# A nanobody against a DUF2283 domain protein

The nanobody covers a surface made mostly of β-strands on the DUF2283 domain-containing protein from the Parcubacteria group. Charged side chains lie among aromatic and aliphatic ones, and loops and part of a helix complete the site.

Target sequence: MKRKFLKISYEPEADVLRIEMRRGKLYDTIELGNFIIHLDKNLKPLYMEILKAKDFLLKTNQSVLRQIKEPVAVL

Starting nanobody: QVQLQESGGGLVQAGGSLRLSCAVSGIDFSSTTMYWYRQAPGKQRELVAIILVNGNAIYADSAKGRFTISRDNTKNTVYLQMDNLKPEDTAVYYCNAFKDFRNYWGQGTQVTVSS

Co-folded model of the target and the binder:
């Protein structure tokens, strides 16, 4: 059954963002820099942890906002 | 009702060793991922190590080769063995559990490494 929305949790004391992609039994984990990805037995992602998340979120938001253009003519 | 209680902190000379313990109750420990974090004064709390339910461990770069996380499911306890301690390891060390998308924190144990 399809989830209506992503479950997102931010832990401010440790600056960790967690994103649940699906529920399941944890089997393995891979570490890719500041990203920790938890996998089921079929190597499908269950949830992801993003370390030092404030810096990641700020850079992501700034990149998105830079790509949004306002109309040149403001009259 | 969930309780995490750290112990084993203290004052140690550089190059020394400490073993931290975290006793866990009120949660199904054998199915719970356990973490050690630390926080130095004026700094952000940072990950030190993770121990998975299958016993595999993940370490932050600052801990690799010097620290070992382990668990004893019969005692509902997670450990952090800290070897070759340095003054920069001085911090409050926190036990953390993440279960059913909820965080549980202990009160922390102070580790102080003198030169």
């Amino acid at each position: 059954m399809k989830r209506k929305f992503l479950k997102i949790s931010y832990e401010p004391e440790a600056d960790v963002l967690r994103i649940e992609m699906r529920r399941g039994k944890l089997y393995d984990t891979i570490e890719l820099g500041n990203f920790i990805i938890h996998l089921d037995k079929n190597l499908k992602p269950l949830y992801m942890e993003i370390l030092k998340a404030k810096d990641f979120l700020l850079k992501t938001n700034q990149s998105v906002l830079r790509q949004i253009k306002e109309p040149v003519a403001v009259l | 009702q969930v309780q995490l209680q750290e112990s084993g902190g203290g004052l140690v000379q550089a190059g020394g060793s400490l073993r931290l313990s975290c006793a866990v109750s009120g949660i199904d420990f054998s199915s719970t991922t356990m973490y050690w974090y630390r926080q130095a004064p004026g700094k952000q709390r940072e990950l030190v190590a993770i121990i998975l339910v299958n016993g595999n461990a993940i370490y932050a770069d600052s801990a690799k080769g010097r620290f070992t996380i382990s668990r004893d499911n019969t005692k509902n306890t997670v450990y952090l063995q800290m070897d070759n301690l340095k003054p920069e390891d001085t911090a409050v060390y926190y036990c953390n559990a993440f279960k059913d998308f909820r965080n549980y924190w202990g009160q922390g144990t102070q580790v102080t490494v003198s030169s």

All structures and outcomes here are computed, not measured: each effect comes from comparing predicted interfaces. Residues are numbered sequentially along each chain, without an antibody scheme. Each candidate is built on the baseline, the best design so far, and compared with it.

## CDR2 and the target strand at Tyr27 to Glu31

The first candidate, L52V in CDR2, scores above the starting design and becomes the baseline. The starting nanobody has no reliable placement on the target, whereas Val52 now rests against target Asp28 and Thr29. A shorter, β-branched side chain may fit more easily against this strand.

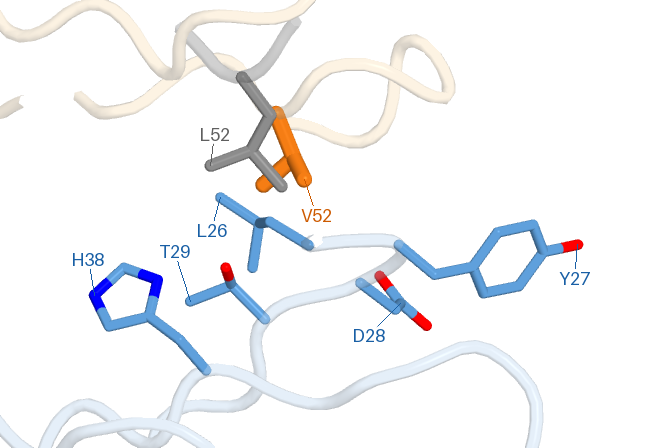
L52V beside target Leu26 to Thr29 and His38, with the old side chain gray, the new one orange and target residues blue. Only one of the repeated predictions is pictured each time, with dashes for its possible hydrogen bonds; a bond that most other predictions lack is treated as absent in the text.

Together, I50L in CDR2 and N103S in CDR3 strengthen the modelled interaction, and both are kept. Leu50 touches target Ile36, as isoleucine does. Ser103 retains the hydrogen bond to target Glu11 but gives up the one to Arg18. Meanwhile, binder Trp105 gains a hydrogen bond to Glu11, and binder Phe101 reaches target Tyr47. Either substitution could be responsible.

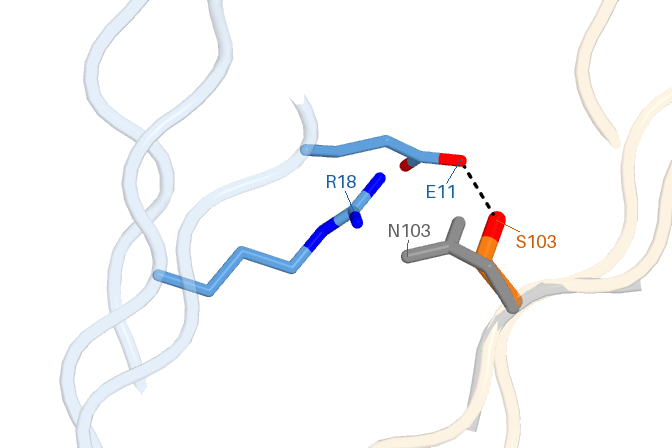
N103S with target Glu11 and Arg18.

N54H in CDR2 is predicted to be harmless but no help, so Asn54 stays. Histidine still lies against target Tyr27 but lacks asparagine's hydrogen bond to that residue's backbone, which suggests that the bond contributes little.

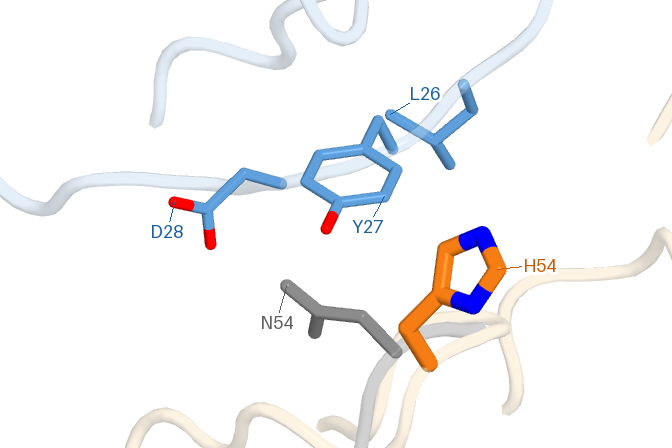
N54H next to target Leu26, Tyr27 and Asp28.

A candidate combining Y35F in CDR1 with I58E in CDR2 scores far below the baseline and is dropped. The nanobody can no longer be placed with confidence. Phenylalanine lacks the hydroxyl through which Tyr35 bonds to target Glu49, and glutamate puts a negative charge where Ile58 meets target Thr29, Ile30 and the acidic Glu31. The missing bond, charge repulsion or both could explain the loss.

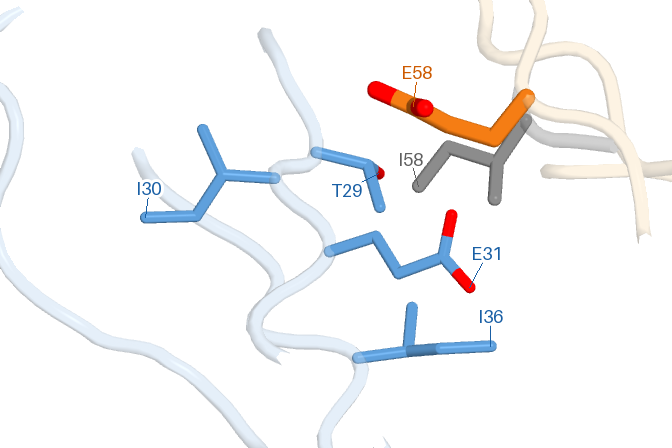
I58E with target Thr29, Ile30, Glu31 and Ile36.

With L50T, the modelled interaction gets weaker, and Leu50 remains. Threonine loses leucine's contact with target Ile36 and finds no stable replacement. New contacts elsewhere, binder Leu47 against target Leu51 and a salt bridge from binder Lys64 to target Glu31, do not compensate. Position 50 seems to need the hydrophobic reach of leucine or isoleucine.

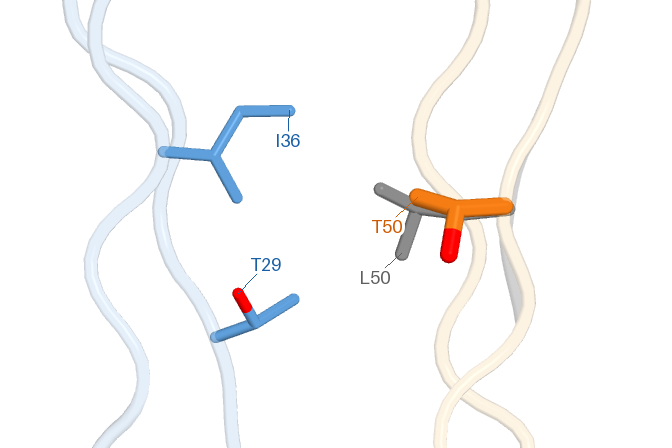
L50T near target Thr29 and Ile36.

## CDR3 and the surface around target Arg18 and Glu20

F98I in CDR3 is expected to reduce affinity and is not kept. Phe98 lies against target Arg18 and Tyr47, while isoleucine reaches only Arg18. The broad aromatic ring probably spans these neighbors better, and a new contact between binder Arg45 and target Ala14 does not make up the difference.

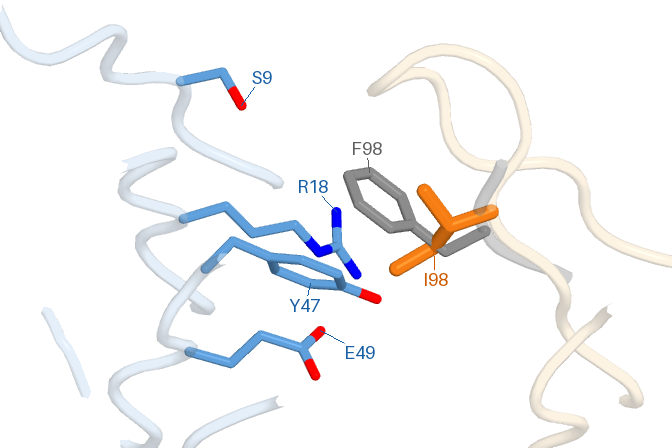
F98I among target Ser9, Arg18, Tyr47 and Glu49.

The pairing of I58R in CDR2 with F101R in CDR3 is predicted to be harmful, leaving the baseline unchanged. Arg58 trades isoleucine's packing along target Thr29 to Glu31 for hydrogen bonding to Thr29. Phe101 covers target Lys7, Ser9, Arg18, Ile19, Glu20 and Tyr47, but arginine packs against just Lys7 and Glu20. It forms a salt bridge with Glu20 while approaching the like charges of target Lys7 and Arg23. Binder Gln44 also loses contact with target Glu13 and Asp15. Lost packing and repulsion may outweigh the new polar bonds.

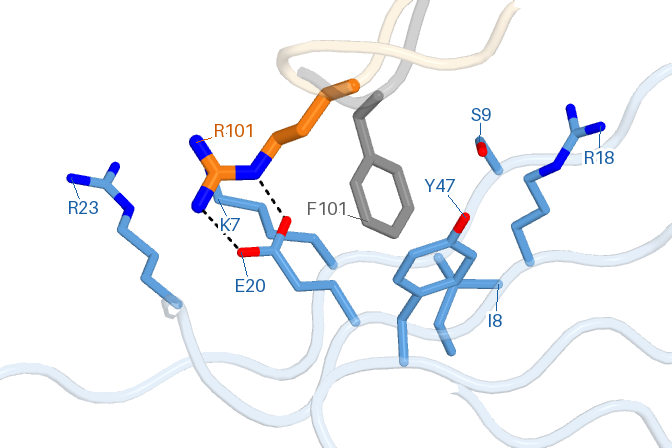
F101R with target residues including Lys7, Arg18, Glu20 and Arg23.

Y35H with F98A scores far below the baseline, and neither is adopted. His35 preserves the hydrogen bond to target Glu49 but not tyrosine's packing against it, and Ala98 only grazes target Arg18 and Tyr47. Binder Arg45 again picks up target Ala14. The result agrees with F98I in suggesting that the ring at 98 matters, although His35 may share the blame.

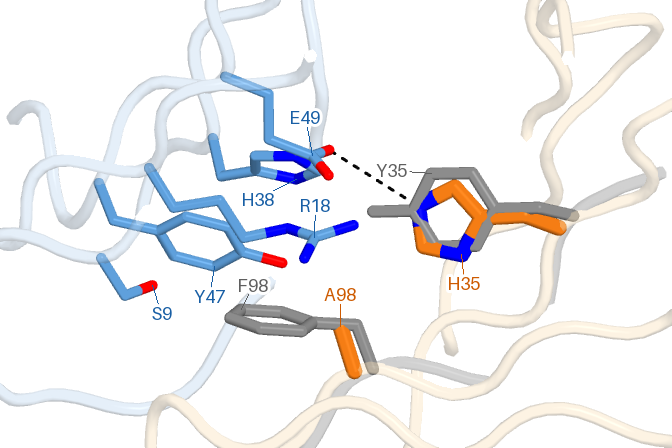
Y35H and F98A with target Ser9, Arg18, His38, Tyr47 and Glu49.

Introducing N56R in CDR2 alongside F101Y weakens the modelled interaction, so both are set aside. Arg56 replaces a hydrogen bond to target Asp28 with a salt bridge and also bonds to the backbone of target Thr29. Tyr101 keeps target Lys7 and Glu20, adds Phe5 and hydrogen-bonds to Arg23, but leaves the rest of phenylalanine's patch. Binder Asn54 stops packing against target Tyr27. The added polar contacts apparently do not repay the lost packing.

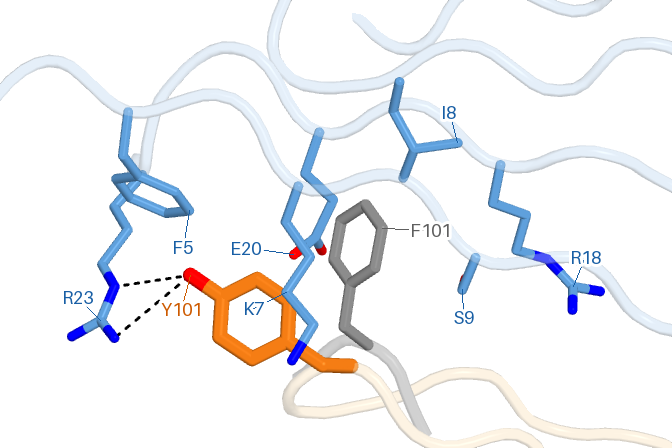
F101Y with target residues including Phe5, Lys7, Glu20 and Arg23.

T33A in CDR1, together with F101H, is expected to enhance affinity, and this candidate becomes the baseline. Thr33 brushes target Leu26, His38 and Tyr47, and alanine here brushes only Leu26. His101 exchanges phenylalanine's wider patch for target Phe5, Lys7 and Glu20, with a hydrogen bond to Glu20.

Elsewhere, binder Tyr35 gains a hydrogen bond to target His38, and binder Ile58 reaches target Ile36. Binder Asn54 now bonds to the backbone of target Tyr27 through its own backbone. A smaller residue at 33 may let the surfaces settle together, and histidine may suit the charged surroundings of 101, but their effects cannot be separated here.

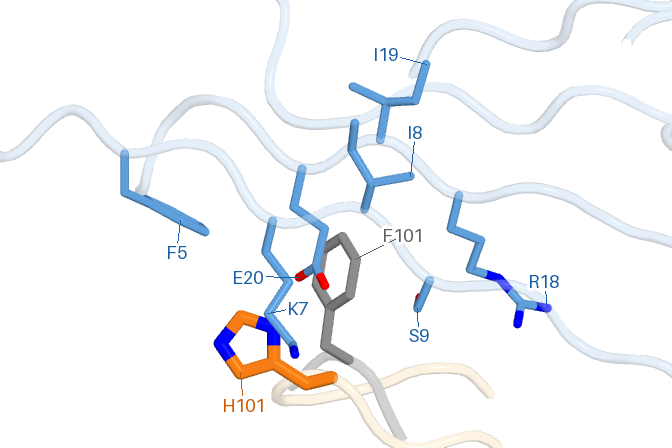
F101H with target residues including Phe5, Lys7, Arg18 and Glu20.

Y59N in CDR2 plus H101I is predicted to be very harmful and is discarded. Tyr59 has only a glancing contact with target Glu31, and asparagine has no lasting one. Ile101 keeps target Lys7 but loses Phe5 and Glu20, including the hydrogen bond, which its side chain cannot form. Binder Ile58 also parts from target Ile36, and binder Phe98 from Glu20. The contacts point toward position 101, though Tyr59 could also support the nanobody's own structure.

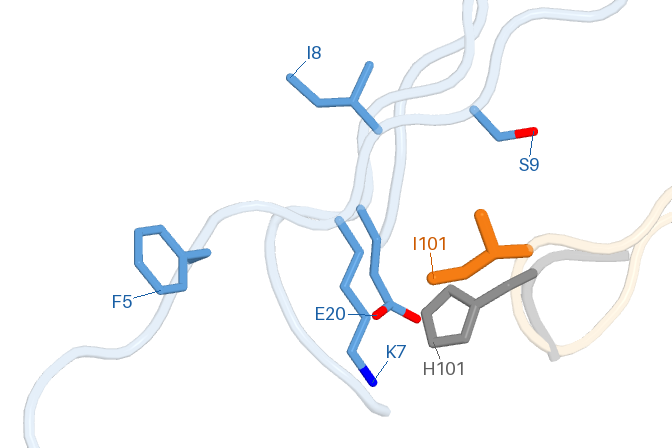
H101I beside target Phe5, Lys7, Ile8, Ser9 and Glu20.

## CDR1 and its neighboring loops

M34I in CDR1 scores above the baseline and is carried forward. Neither side chain has a sustained contact with the target, so direct contacts do not explain the gain. Binder Ser31 now meets target Lys25 and binder Leu50 meets target His38, while binder Val53 leaves target Leu26. Isoleucine may alter the nanobody's internal packing and so shift its loops.

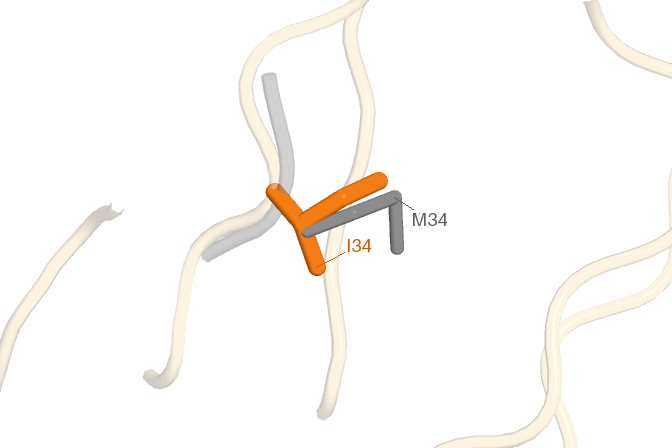
M34I, with no target residue near enough to be drawn.

A33S makes the modelled interaction much weaker, so Ala33 stays. In this baseline, alanine lightly touches target Leu26, His38 and Tyr47, whereas serine touches only Leu26. Binder Asn54 gains a bond to the backbone of target Tyr27, but binder Ser31 leaves target Lys25. Hydrogen bonds from binder Tyr35 to target Tyr47 and from binder Gln44 to target Lys54 also disappear. A hydroxyl may be hard to accommodate here, disturbing the fit well beyond its own position.

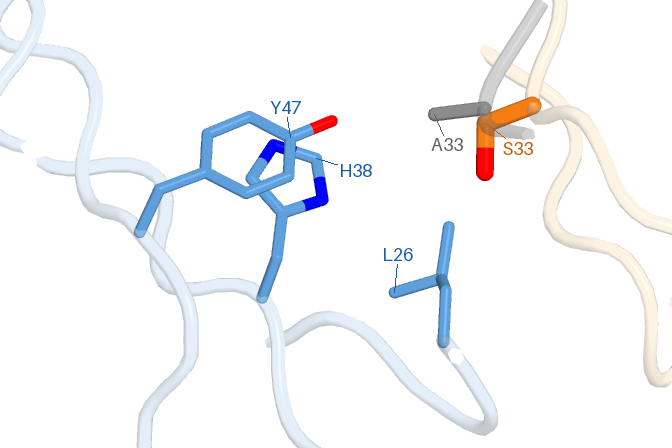
A33S facing target Leu26, His38 and Tyr47.

N54S in CDR2 scores about level with the baseline, which keeps Asn54. Serine reproduces asparagine's packing and hydrogen bonds with target Tyr27 and Asp28 and adds a bond to the Tyr27 backbone, while binder Ile58 loses target Ile30. As with histidine, the position appears tolerant.

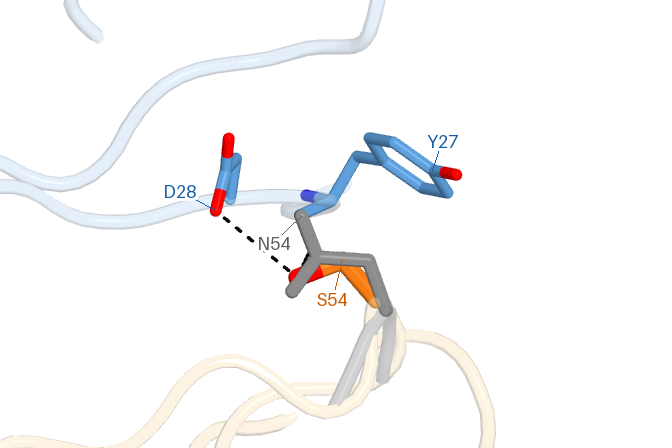
N54S alongside target Tyr27 and Asp28.

S30P in CDR1 is predicted to be harmless, with no benefit, and is not adopted. Serine and proline both merely skim target Leu26, consistent with a peripheral position. The hydrogen bond from binder Gln44 to target Lys54 disappears without evident cost, so its loss alone is unlikely to explain the A33S result.

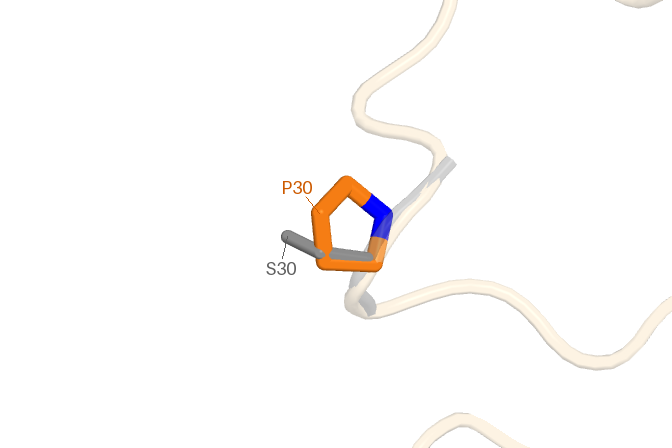
S30P, with no target residue close enough to appear.

Combining A33T with S103H in CDR3 is expected to reduce affinity greatly, and the baseline stands. Thr33 still grazes target Leu26 and His38 but not Tyr47. His103 lies against target Glu11 and Arg18, exchanging serine's hydrogen bond to Glu11 for one to Arg18. Binder Ser31 and Leu50 lose target Lys25 and His38, respectively, and binder Asn54 bonds to the backbone of target Tyr27 through its side chain instead of its backbone. A33S makes the hydroxyl at 33 a plausible cause, but His103 may contribute.

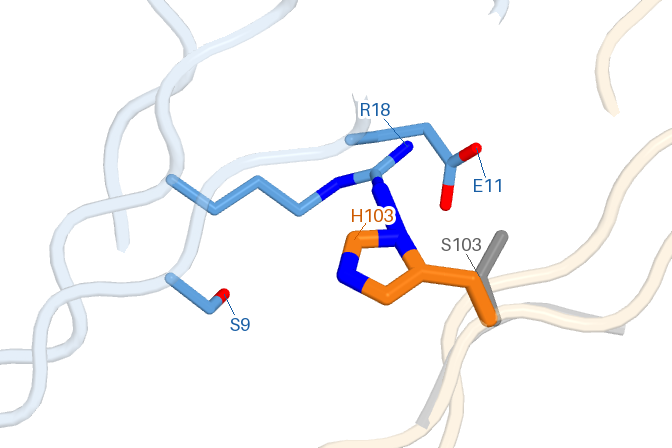
S103H with target Ser9, Glu11 and Arg18.

## The interface as a whole

The best design overall is the M34I candidate, which carries T33A, M34I, I50L, L52V, F101H and N103S. It scores far above the starting nanobody, and its interface is predicted with confidence.

Final sequence: QVQLQESGGGLVQAGGSLRLSCAVSGIDFSSTAIYWYRQAPGKQRELVALIVVNGNAIYADSAKGRFTISRDNTKNTVYLQMDNLKPEDTAVYYCNAFKDHRSYWGQGTQVTVSS

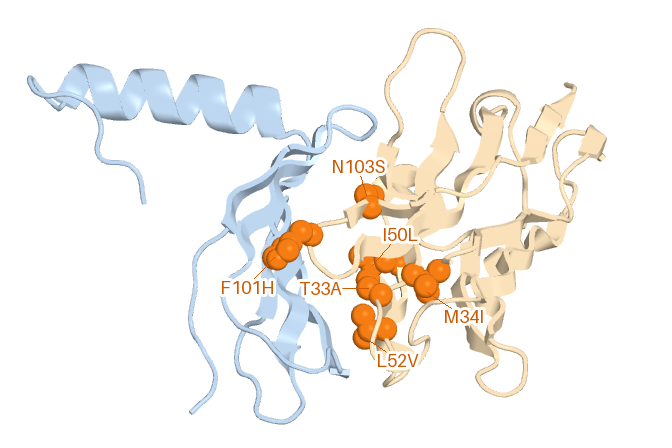
The final complex, with the target pale blue, the binder pale orange and side chains that differ from the start as orange spheres.

Along target Leu26 to Glu31 and the nearby Ile36 and His38, the predictions favor aliphatic CDR2 side chains: a compact Val52, with Leu50 and Ile58 reaching Ile36. They also favor an aromatic Phe98 across target Arg18, Glu20 and Tyr47. Binder Tyr35 hydrogen-bonds to target His38, Tyr47 and Glu49, binder His101 to target Glu20, and binder Ser103 and Trp105 to target Glu11. Framework residues Tyr37, Gln44 and Arg45 cover the target loop from Pro12 to Ala14. The preferences at binder positions 35, 58, 101 and 103 are less certain because they rest on paired substitutions.

In CDR1, the predictions favor a small, nonpolar Ala33 and an isoleucine at 34, despite little or no direct contact. Binder positions 30 and 54 tolerate the replacements tried. The predictions argue against a hydroxyl at 33, a short polar residue at 50 and loss of the ring at 98. More tentatively, they argue against replacing Tyr35 or trading packing for charged side chains at 58 and 101.